# Mutating a nanobody against a TOMM propeptide domain

The target is a TOMM propeptide domain protein from Chromatiaceae.

Target sequence: MNDQSNQYQQLIAKCWADEAFKQRLLADPAGTLKAEGVAVPDGVKINALENTAQVLNLVIPARRTDLADEELSGTAGGTGYT

Starting nanobody, numbered sequentially along the chain: QVQLVETGGGLVQAGGSLRLSCAASGRGKIFGRMAWFRQAPGTEREFVALISRGGSTRYADSVKGRFVISRDNDKNMAYLQMNSLKSEDTAIYYCGAEVMLFGNPVYPNGKGPYWGQGTQVTVSS

Co-folded model of the target and the binder:
Amino acid sequence: MNDQSNQYQQLIAKCWADEAFKQRLLADPAGTLKAEGVAVPDGVKINALENTAQVLNLVIPARRTDLADEELSGTAGGTGYT
Amino acid sequence: QVQLVETGGGLVQAGGSLRLSCAASGRGKIFGRMAWFRQAPGTEREFVALISRGGSTRYADSVKGRFVISRDNDKNMAYLQMNSLKSEDTAIYYCGAEVMLFGNPVYPNGKGPYWGQGTQVTVSS
Repeated sequence: MNDQSNQYQQLIAKCWADEAFKQRLLADPAGTLKAEGVAVPDGVKINALENTAQVLNLVIPARRTDLADEELSGTAGGTGYT
Repeated sequence: QVQLVETGGGLVQAGGSLRLSCAASGRGKIFGRMAWFRQAPGTEREFVALISRGGSTRYADSVKGRFVISRDNDKNMAYLQMNSLKSEDTAIYYCGAEVMLFGNPVYPNGKGPYWGQGTQVTVSS
């Protein structure tokens, strides 16, 4: 339970089990994550969105150009965003 | 909250070696790509080397074959081994790192990655 992957899975399981918790996360993601012990960086806005059977939230990642733009050119297979 | 601190700079003779360290701090933070940049007086900051969290590396042509970047993910450390140093390597060296949240790079206040204060490397002939 020491990495963010485990924290994320536990967060999702809690949303499925506790509707009030899910509604708090949707309304105030950063505050709710901090209360759960997630190390949320200052100055980052977080949106929480729920997929349903009929609604898919499509996420378009930010381009990661700020460390080395020339080093991101030609990066194979989309790995330049991780 | 997040700080990057470079150490290991100093004065060295041409042909010599130095090892720079970058300690990234922040309880519970995960750091993505880490990189070294340098800036000599009167020039723009220039890319030196980058290492992904998975260990993939990139180097500027001017340092390829002489410099080696590495990292320790458990300690949130990055290292730059600088061999066969030349006078043109004289610069302030800066460490940069991405902070990750749930597998995504995050950019506090929209400003890009975190940067350290730099460490001076001076190569004398």

The structures are computer models, and every effect on binding is predicted from them rather than measured.

## 1. G103Q

Q: What happens when the binder's Gly103, in CDR3, gains a side chain through G103Q?

A: Predicted binding is unchanged. Gly103 only grazes target Gln4, and the glutamine grazes target Ser5 instead as the binder repositions. The new amide finds no steady hydrogen-bonding partner, so the starting design remains the incumbent.

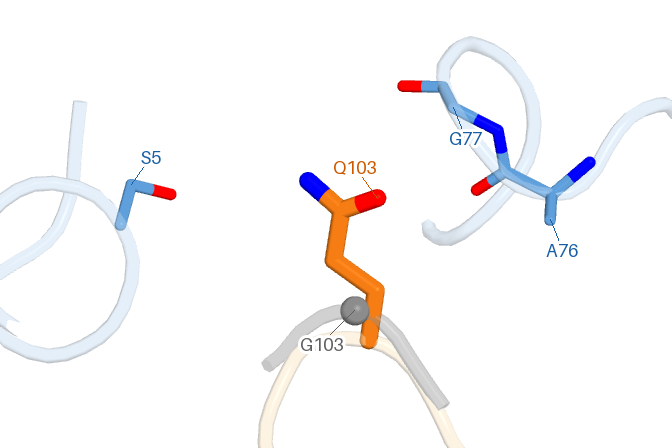
G103Q near target Ser5, Ala76 and Gly77, with the old side chain in gray, the new one in orange and target residues in blue. Here and below, any dashes link polar atoms that lie close in one sampled model; the discussion ignores those that don't recur across predictions.

## 2. M100L

Q: How does M100L, a swap of one hydrophobic CDR3 residue for another, affect the design?

A: The mutation is predicted to be tolerated, with no gain. Met100 brushes target Gln4 and Arg64, while the branched leucine brushes only Gln4 and the binder sits somewhat differently. These light contacts seem to matter little. The incumbent stays.

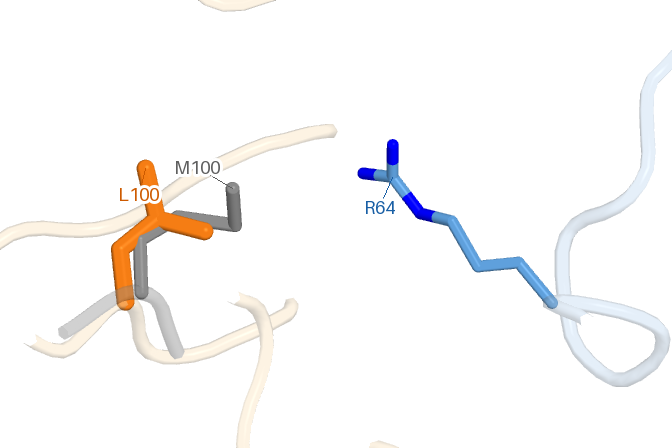
M100L beside target Arg64.

## 3. M100N

Q: What about a polar residue at the same position, with M100N?

A: Predicted binding is again level with the incumbent, which keeps its methionine. Like leucine, asparagine makes only faint contact with target Gln4. Since an amide serves as well as either hydrophobic side chain, the position probably contributes little through hydrophobic burial.

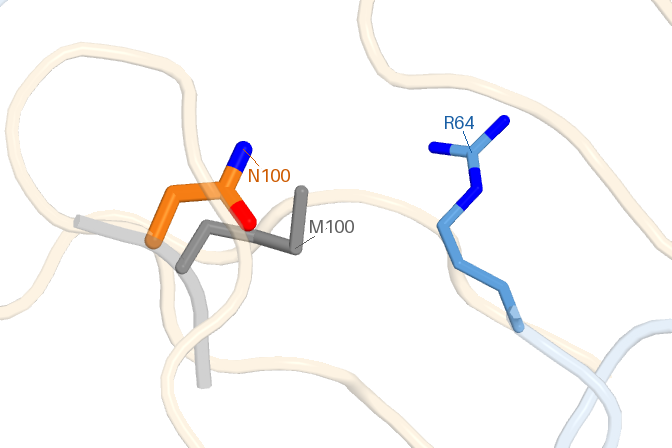
M100N with target Arg64.

## 4. G28I and Y114F

Q: What comes of pairing G28I in CDR1 with Y114F in CDR3?

A: The modelled interaction holds steady, and neither mutation is kept. Gly28 skims target Gln4 and Ala39, whereas isoleucine skims just Ala39. Neither aromatic residue at binder position 114 engages the target consistently. Elsewhere, binder Arg33 trades its packing against target Arg64 for a hydrogen bond to the backbone of target Thr65, with no apparent net benefit.

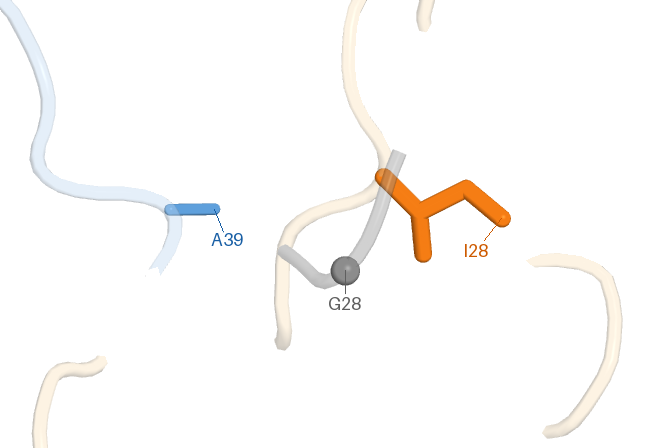
G28I next to target Ala39.

## 5. K29F

Q: How does the binder respond to K29F, which replaces a CDR1 lysine with an aromatic residue?

A: Predicted binding is improved. Lys29 rests against target Ala39 and Pro41, and phenylalanine keeps those contacts while also reaching Val40. The side chains along this stretch of target loop are nonpolar, so a broad hydrophobic ring plausibly suits it better than a flexible chain with a charged tip. The K29F variant becomes the incumbent.

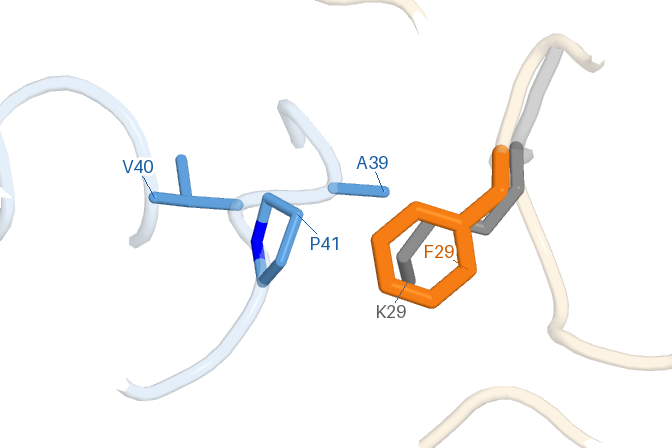
K29F alongside target Ala39, Val40 and Pro41.

## 6. R33K and M100D

Q: What is the effect of R33K in CDR1 together with M100D in CDR3?

A: The pair is predicted to be severely damaging. In the incumbent, binder Arg33 lies against target Arg64 despite their like charges, and the backbone of binder Met100 hydrogen-bonds to target Gln4. The variant cannot be placed reliably on the target, so there are no new contacts to interpret.

Lysine lacks arginine's flat guanidinium group, and aspartate puts a charge where only neutral residues have been tried. Either or both could be responsible, and both are discarded.

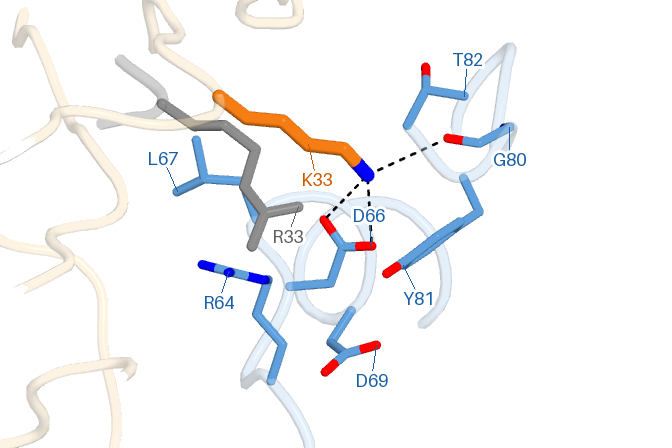
R33K among target Arg64, Asp66, Leu67, Asp69, Gly80, Tyr81 and Thr82.

## 7. P108V and P113A

Q: What follows when P108V and P113A remove two prolines from CDR3?

A: The modelled interaction gets stronger. Pro108 contacts target Val44, and valine covers Gly43 as well. Ala113 preserves the proline's contact with target Leu67 and adds a backbone hydrogen bond to target Asp66. Binder Gly112 also bonds to Asp66 through its backbone, and binder Tyr107 settles against target Ala62, although the backbone bond between binder Asn109 and target Gly43 disappears.

Replacing proline frees a backbone NH and relaxes the loop's geometry, which may allow the closer fit. The credit cannot be divided between the mutations, and both enter the incumbent.

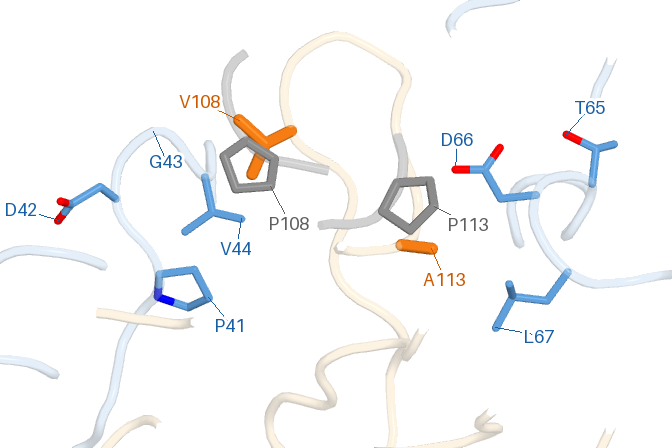
P108V and P113A with target Pro41 through Val44 and Thr65 through Leu67.

## 8. V108Q

Q: How does glutamine compare with the newly installed valine, in V108Q?

A: Predicted binding is weaker. Val108 nestles against target Gly43 and Val44. Glutamine gives up that packing for a hydrogen bond to the backbone of target Asp42, and the binder moves. A polar bond that competes with water is probably poor compensation for nonpolar contact of the kind both proline and valine make here. Val108 stays.

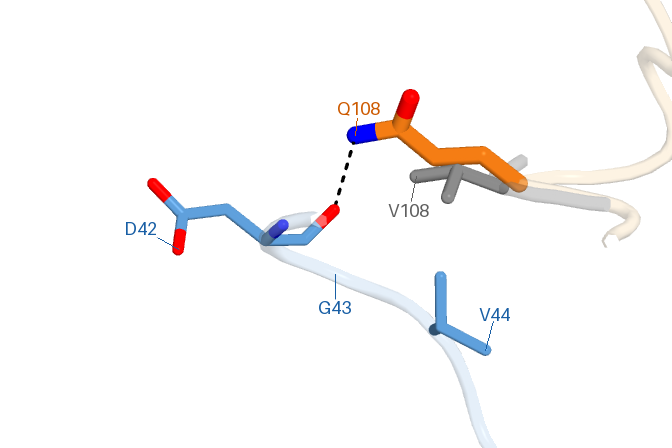
V108Q near target Asp42, Gly43 and Val44.

## 9. K111R

Q: Does the choice of basic residue matter in CDR3, where K111R exchanges one for another?

A: Predicted binding is essentially the same. Lys111 is in glancing contact with target Asp66 and the arginine with target Glu71, but neither forms a steady salt bridge. As the binder readjusts, its Phe37 gains contact with target Ala68, its Glu98 leaves target Leu67, and its Ala113 loses the bond to Asp66. These changes seem to balance, and the incumbent stands.

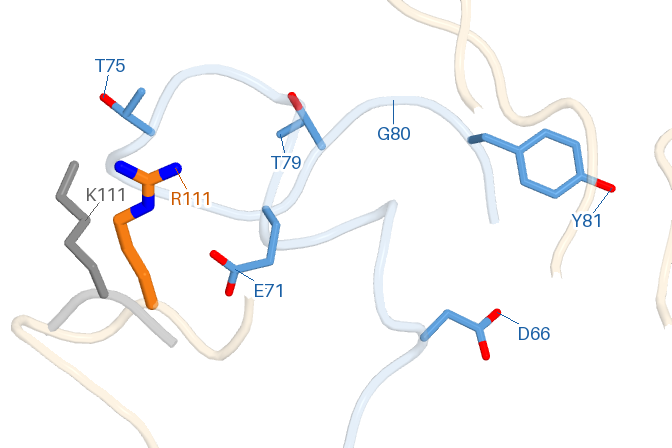
K111R with target Asp66, Glu71, Thr75, Thr79, Gly80 and Tyr81.

## 10. Y107G

Q: What does Y107G, which removes a CDR3 side chain entirely, do to the design?

A: It is predicted to impair binding. Tyr107 leans on target Ala62 and hydrogen-bonds to the backbone of target Arg63, while glycine merely brushes target Val44. In the altered arrangement, binder Val108 loses its packing on Val44, and binder Gly112 and Ala113 lose their bonds to target Asp66.

New contacts from binder Arg33 to target Thr65 and from binder Phe37 to target Ala68 do not make up the difference. The ring may brace the surrounding loop, and the incumbent retains it.

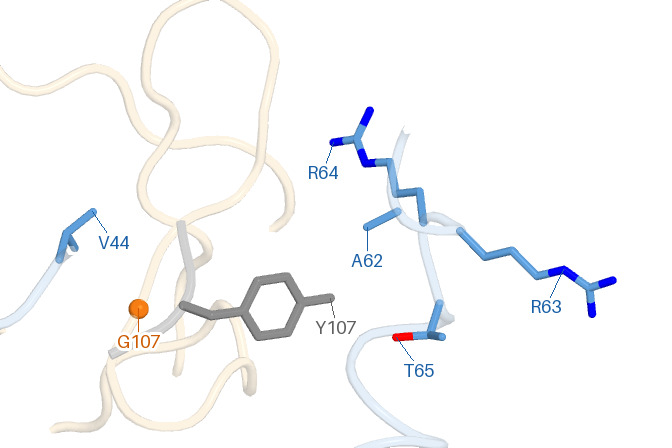
Y107G with target Val44, Ala62, Arg63, Arg64 and Thr65.

## 11. A35S

Q: What does adding a hydroxyl in CDR1, through A35S, achieve?

A: The mutation is predicted to be tolerated but brings no advantage. Ala35 lies at the edge of contact with target Leu67, and serine fits against it more closely. A leucine side chain offers the hydroxyl no hydrogen bond, which may be why the closer approach gains nothing. Alanine is retained.

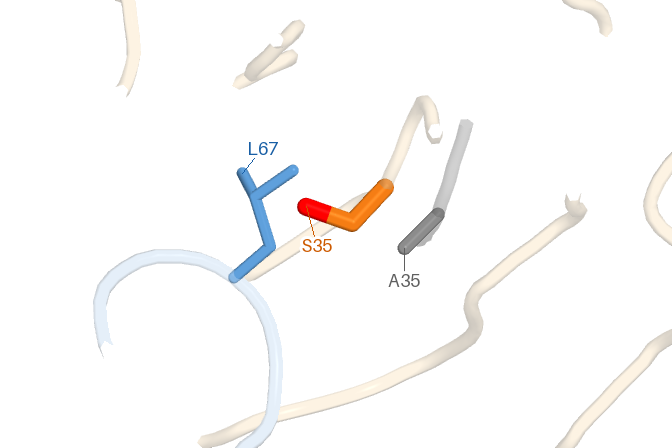
A35S beside target Leu67.

## 12. F102L

Q: How does the design fare with F102L, an aromatic-to-aliphatic change in CDR3?

A: Predicted binding is reduced. Phe102 sits among target Gln4, Gln7, Tyr8, Leu11 and Leu33, all in helices, and the loop residue Val38. Its backbone also hydrogen-bonds to Gln4. Leucine keeps only the contacts with Gln7, Tyr8 and Leu33.

Binder Gly103 picks up a backbone bond to Gln4, binder Leu101 meets target Ile46, and binder Arg33 bonds to the backbone of target Arg64. Even so, the smaller side chain appears to underfill this largely hydrophobic pocket, and Phe102 stays.

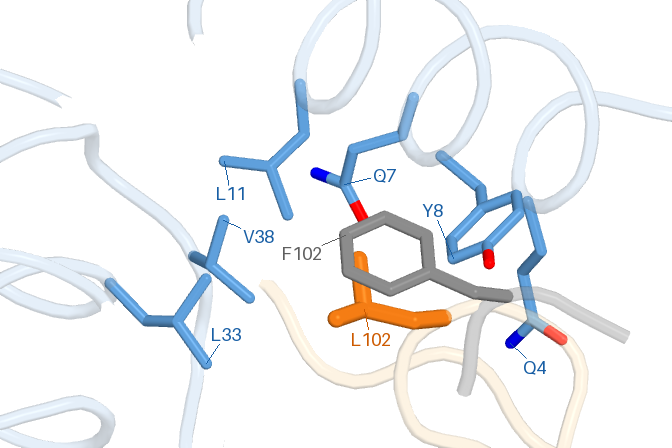
F102L among target Gln4, Gln7, Tyr8, Leu11, Leu33 and Val38.

## 13. I30L

Q: Does side-chain branching matter in CDR1, where I30L swaps two isomers?

A: Predicted binding is unchanged. Both residues lie against target Asn2 and Gln4, near the start of the target chain. That surface seems to accept either shape, so the incumbent carries on with isoleucine.

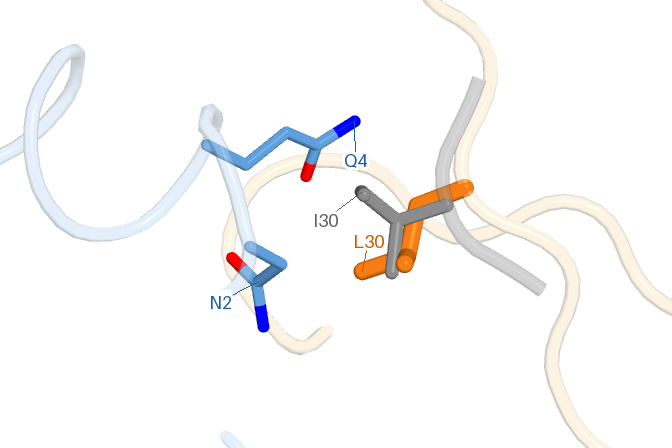
I30L next to target Asn2 and Gln4.

## 14. Y107F

Q: What happens when Y107F removes only the hydroxyl from this CDR3 tyrosine?

A: The mutation is predicted to be advantageous. Phenylalanine still rests on target Ala62 but cannot make the tyrosine's hydrogen bond to the backbone of target Arg63. Meanwhile, binder Arg33 gains a bond to the backbone of target Arg64.

Taken with the glycine variant, this suggests that the ring is the useful part. The hydroxyl's bond may not repay the cost of shedding water, though the contacts alone do not establish that. Y107F joins the incumbent.

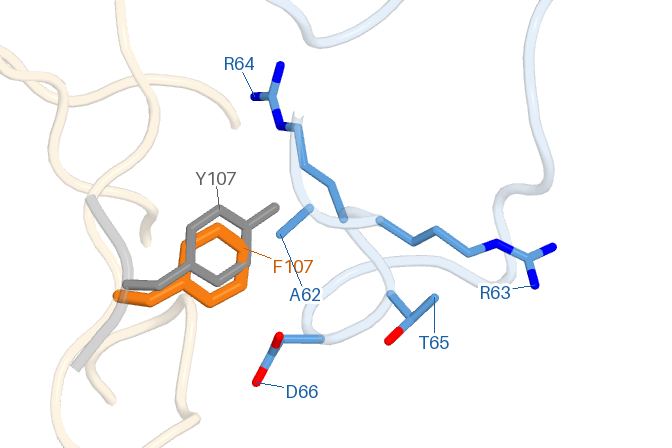
Y107F alongside target Ala62 through Asp66.

## 15. R27T and I30E

Q: What results from combining R27T and I30E in CDR1?

A: Predicted binding is much weaker. In the incumbent, Arg27 only grazes target Ala39, while Ile30 sits against target Gln4. Modelling yields no trustworthy arrangement for the variant, so contacts cannot explain the loss.

Glutamate is a reasonable suspect, since it brings a charge to a position where isoleucine and leucine both work. The pair also makes the loop more negative overall, and neither mutation is tested alone. Both are dropped.

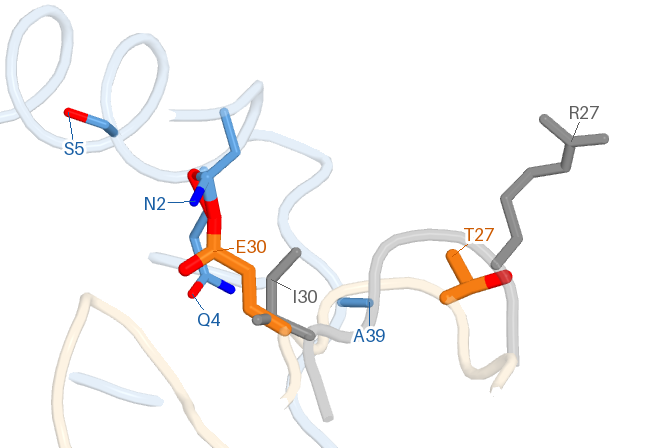
I30E and R27T with target Asn2, Gln4, Ser5 and Ala39.

## 16. F107Q and Y114H

Q: How do F107Q and Y114H, both in CDR3, play out together?

A: The modelled interaction gets far weaker. Glutamine abandons the contact Phe107 makes with target Ala62 and only skims target Pro41 and Val44. Tyr114 lightly touches Pro41, whereas histidine has no lasting target contact.

The binder reorients, bringing its Val108 onto Pro41 but pulling its Phe29 off target Val40. The hydrogen bonds from binder Arg33 to target Arg64 and from binder Met100 to target Gln4 also vanish. The outcome fits a need for a ring at position 107, although Y114H may contribute. The incumbent stays.

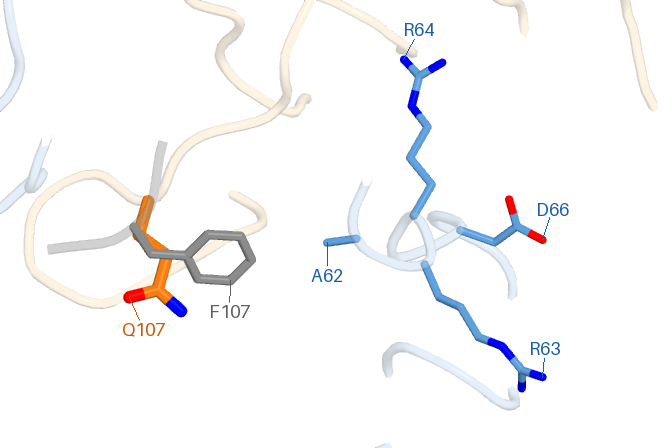
F107Q near target Ala62, Arg63, Arg64 and Asp66.

## 17. R53I and G96T

Q: What is the effect of R53I in CDR2 combined with G96T at the base of CDR3?

A: The combination is predicted to be damaging. Arg53 reaches target Thr82, and the shorter isoleucine finds no consistent partner. Threonine presses against target Leu67, which Gly96 only brushes. The binder is displaced, losing the bonds from its Arg33 to target Arg64 and from its Gly112 to target Asp66. Lost reach, crowding at Leu67 or both could be the cause, and neither mutation is kept.

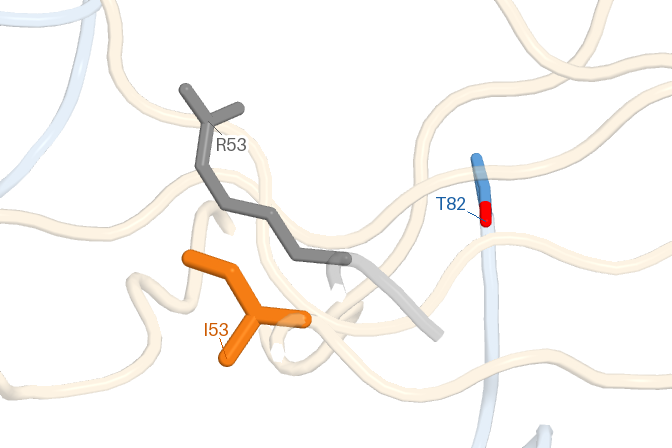
R53I with target Thr82.

## What the predictions favor

The best design is the variant from step 14, which carries K29F, Y107F, P108V and P113A. Its interface is modelled with confidence, and its predicted binding is much stronger than that of the starting nanobody.

Final sequence: QVQLVETGGGLVQAGGSLRLSCAASGRGFIFGRMAWFRQAPGTEREFVALISRGGSTRYADSVKGRFVISRDNDKNMAYLQMNSLKSEDTAIYYCGAEVMLFGNPVFVNGKGAYWGQGTQVTVSS

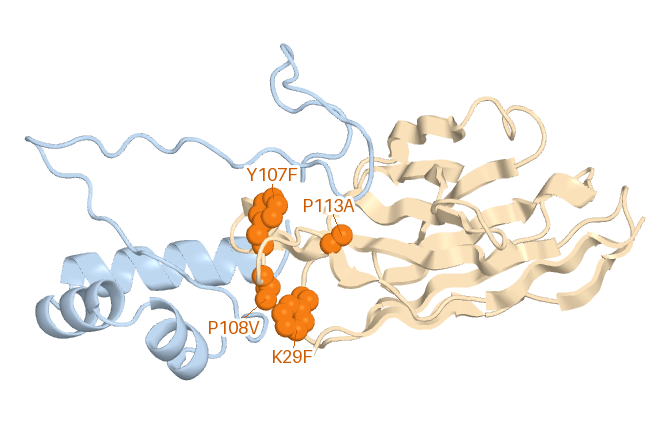
The whole final complex, with the target in pale blue, the binder in pale orange and side chains that differ from the start as orange spheres.

The predictions favor aromatic rings at three binder positions: Phe29 against target Ala39 to Pro41, Phe102 in the pocket around target Tyr8, Leu33 and Val38, and Phe107 on target Ala62. A compact nonpolar residue suits binder position 108, facing target Gly43 and Val44, and either isoleucine or leucine serves at position 30, by target Gln4.

Target Leu67 is another focus, surrounded by binder Ala35, Phe37, Leu50, Glu98, Ala113 and Trp115. Around it, the model shows salt bridges from binder Glu98 to target Arg64 and from binder Arg33 and Arg58 to target Glu70, plus a backbone bond from binder Gly112 to target Asp66. Valine at 108 with alanine at 113 is preferred over the original prolines.

The predictions argue against shrinking binder Phe102, removing the ring at 107 or putting glutamine at 108. They also warrant caution with acidic residues at binder positions 30 and 100, replacing Arg33 or Arg53, and enlarging Gly96, though each of those changes is seen only alongside another mutation.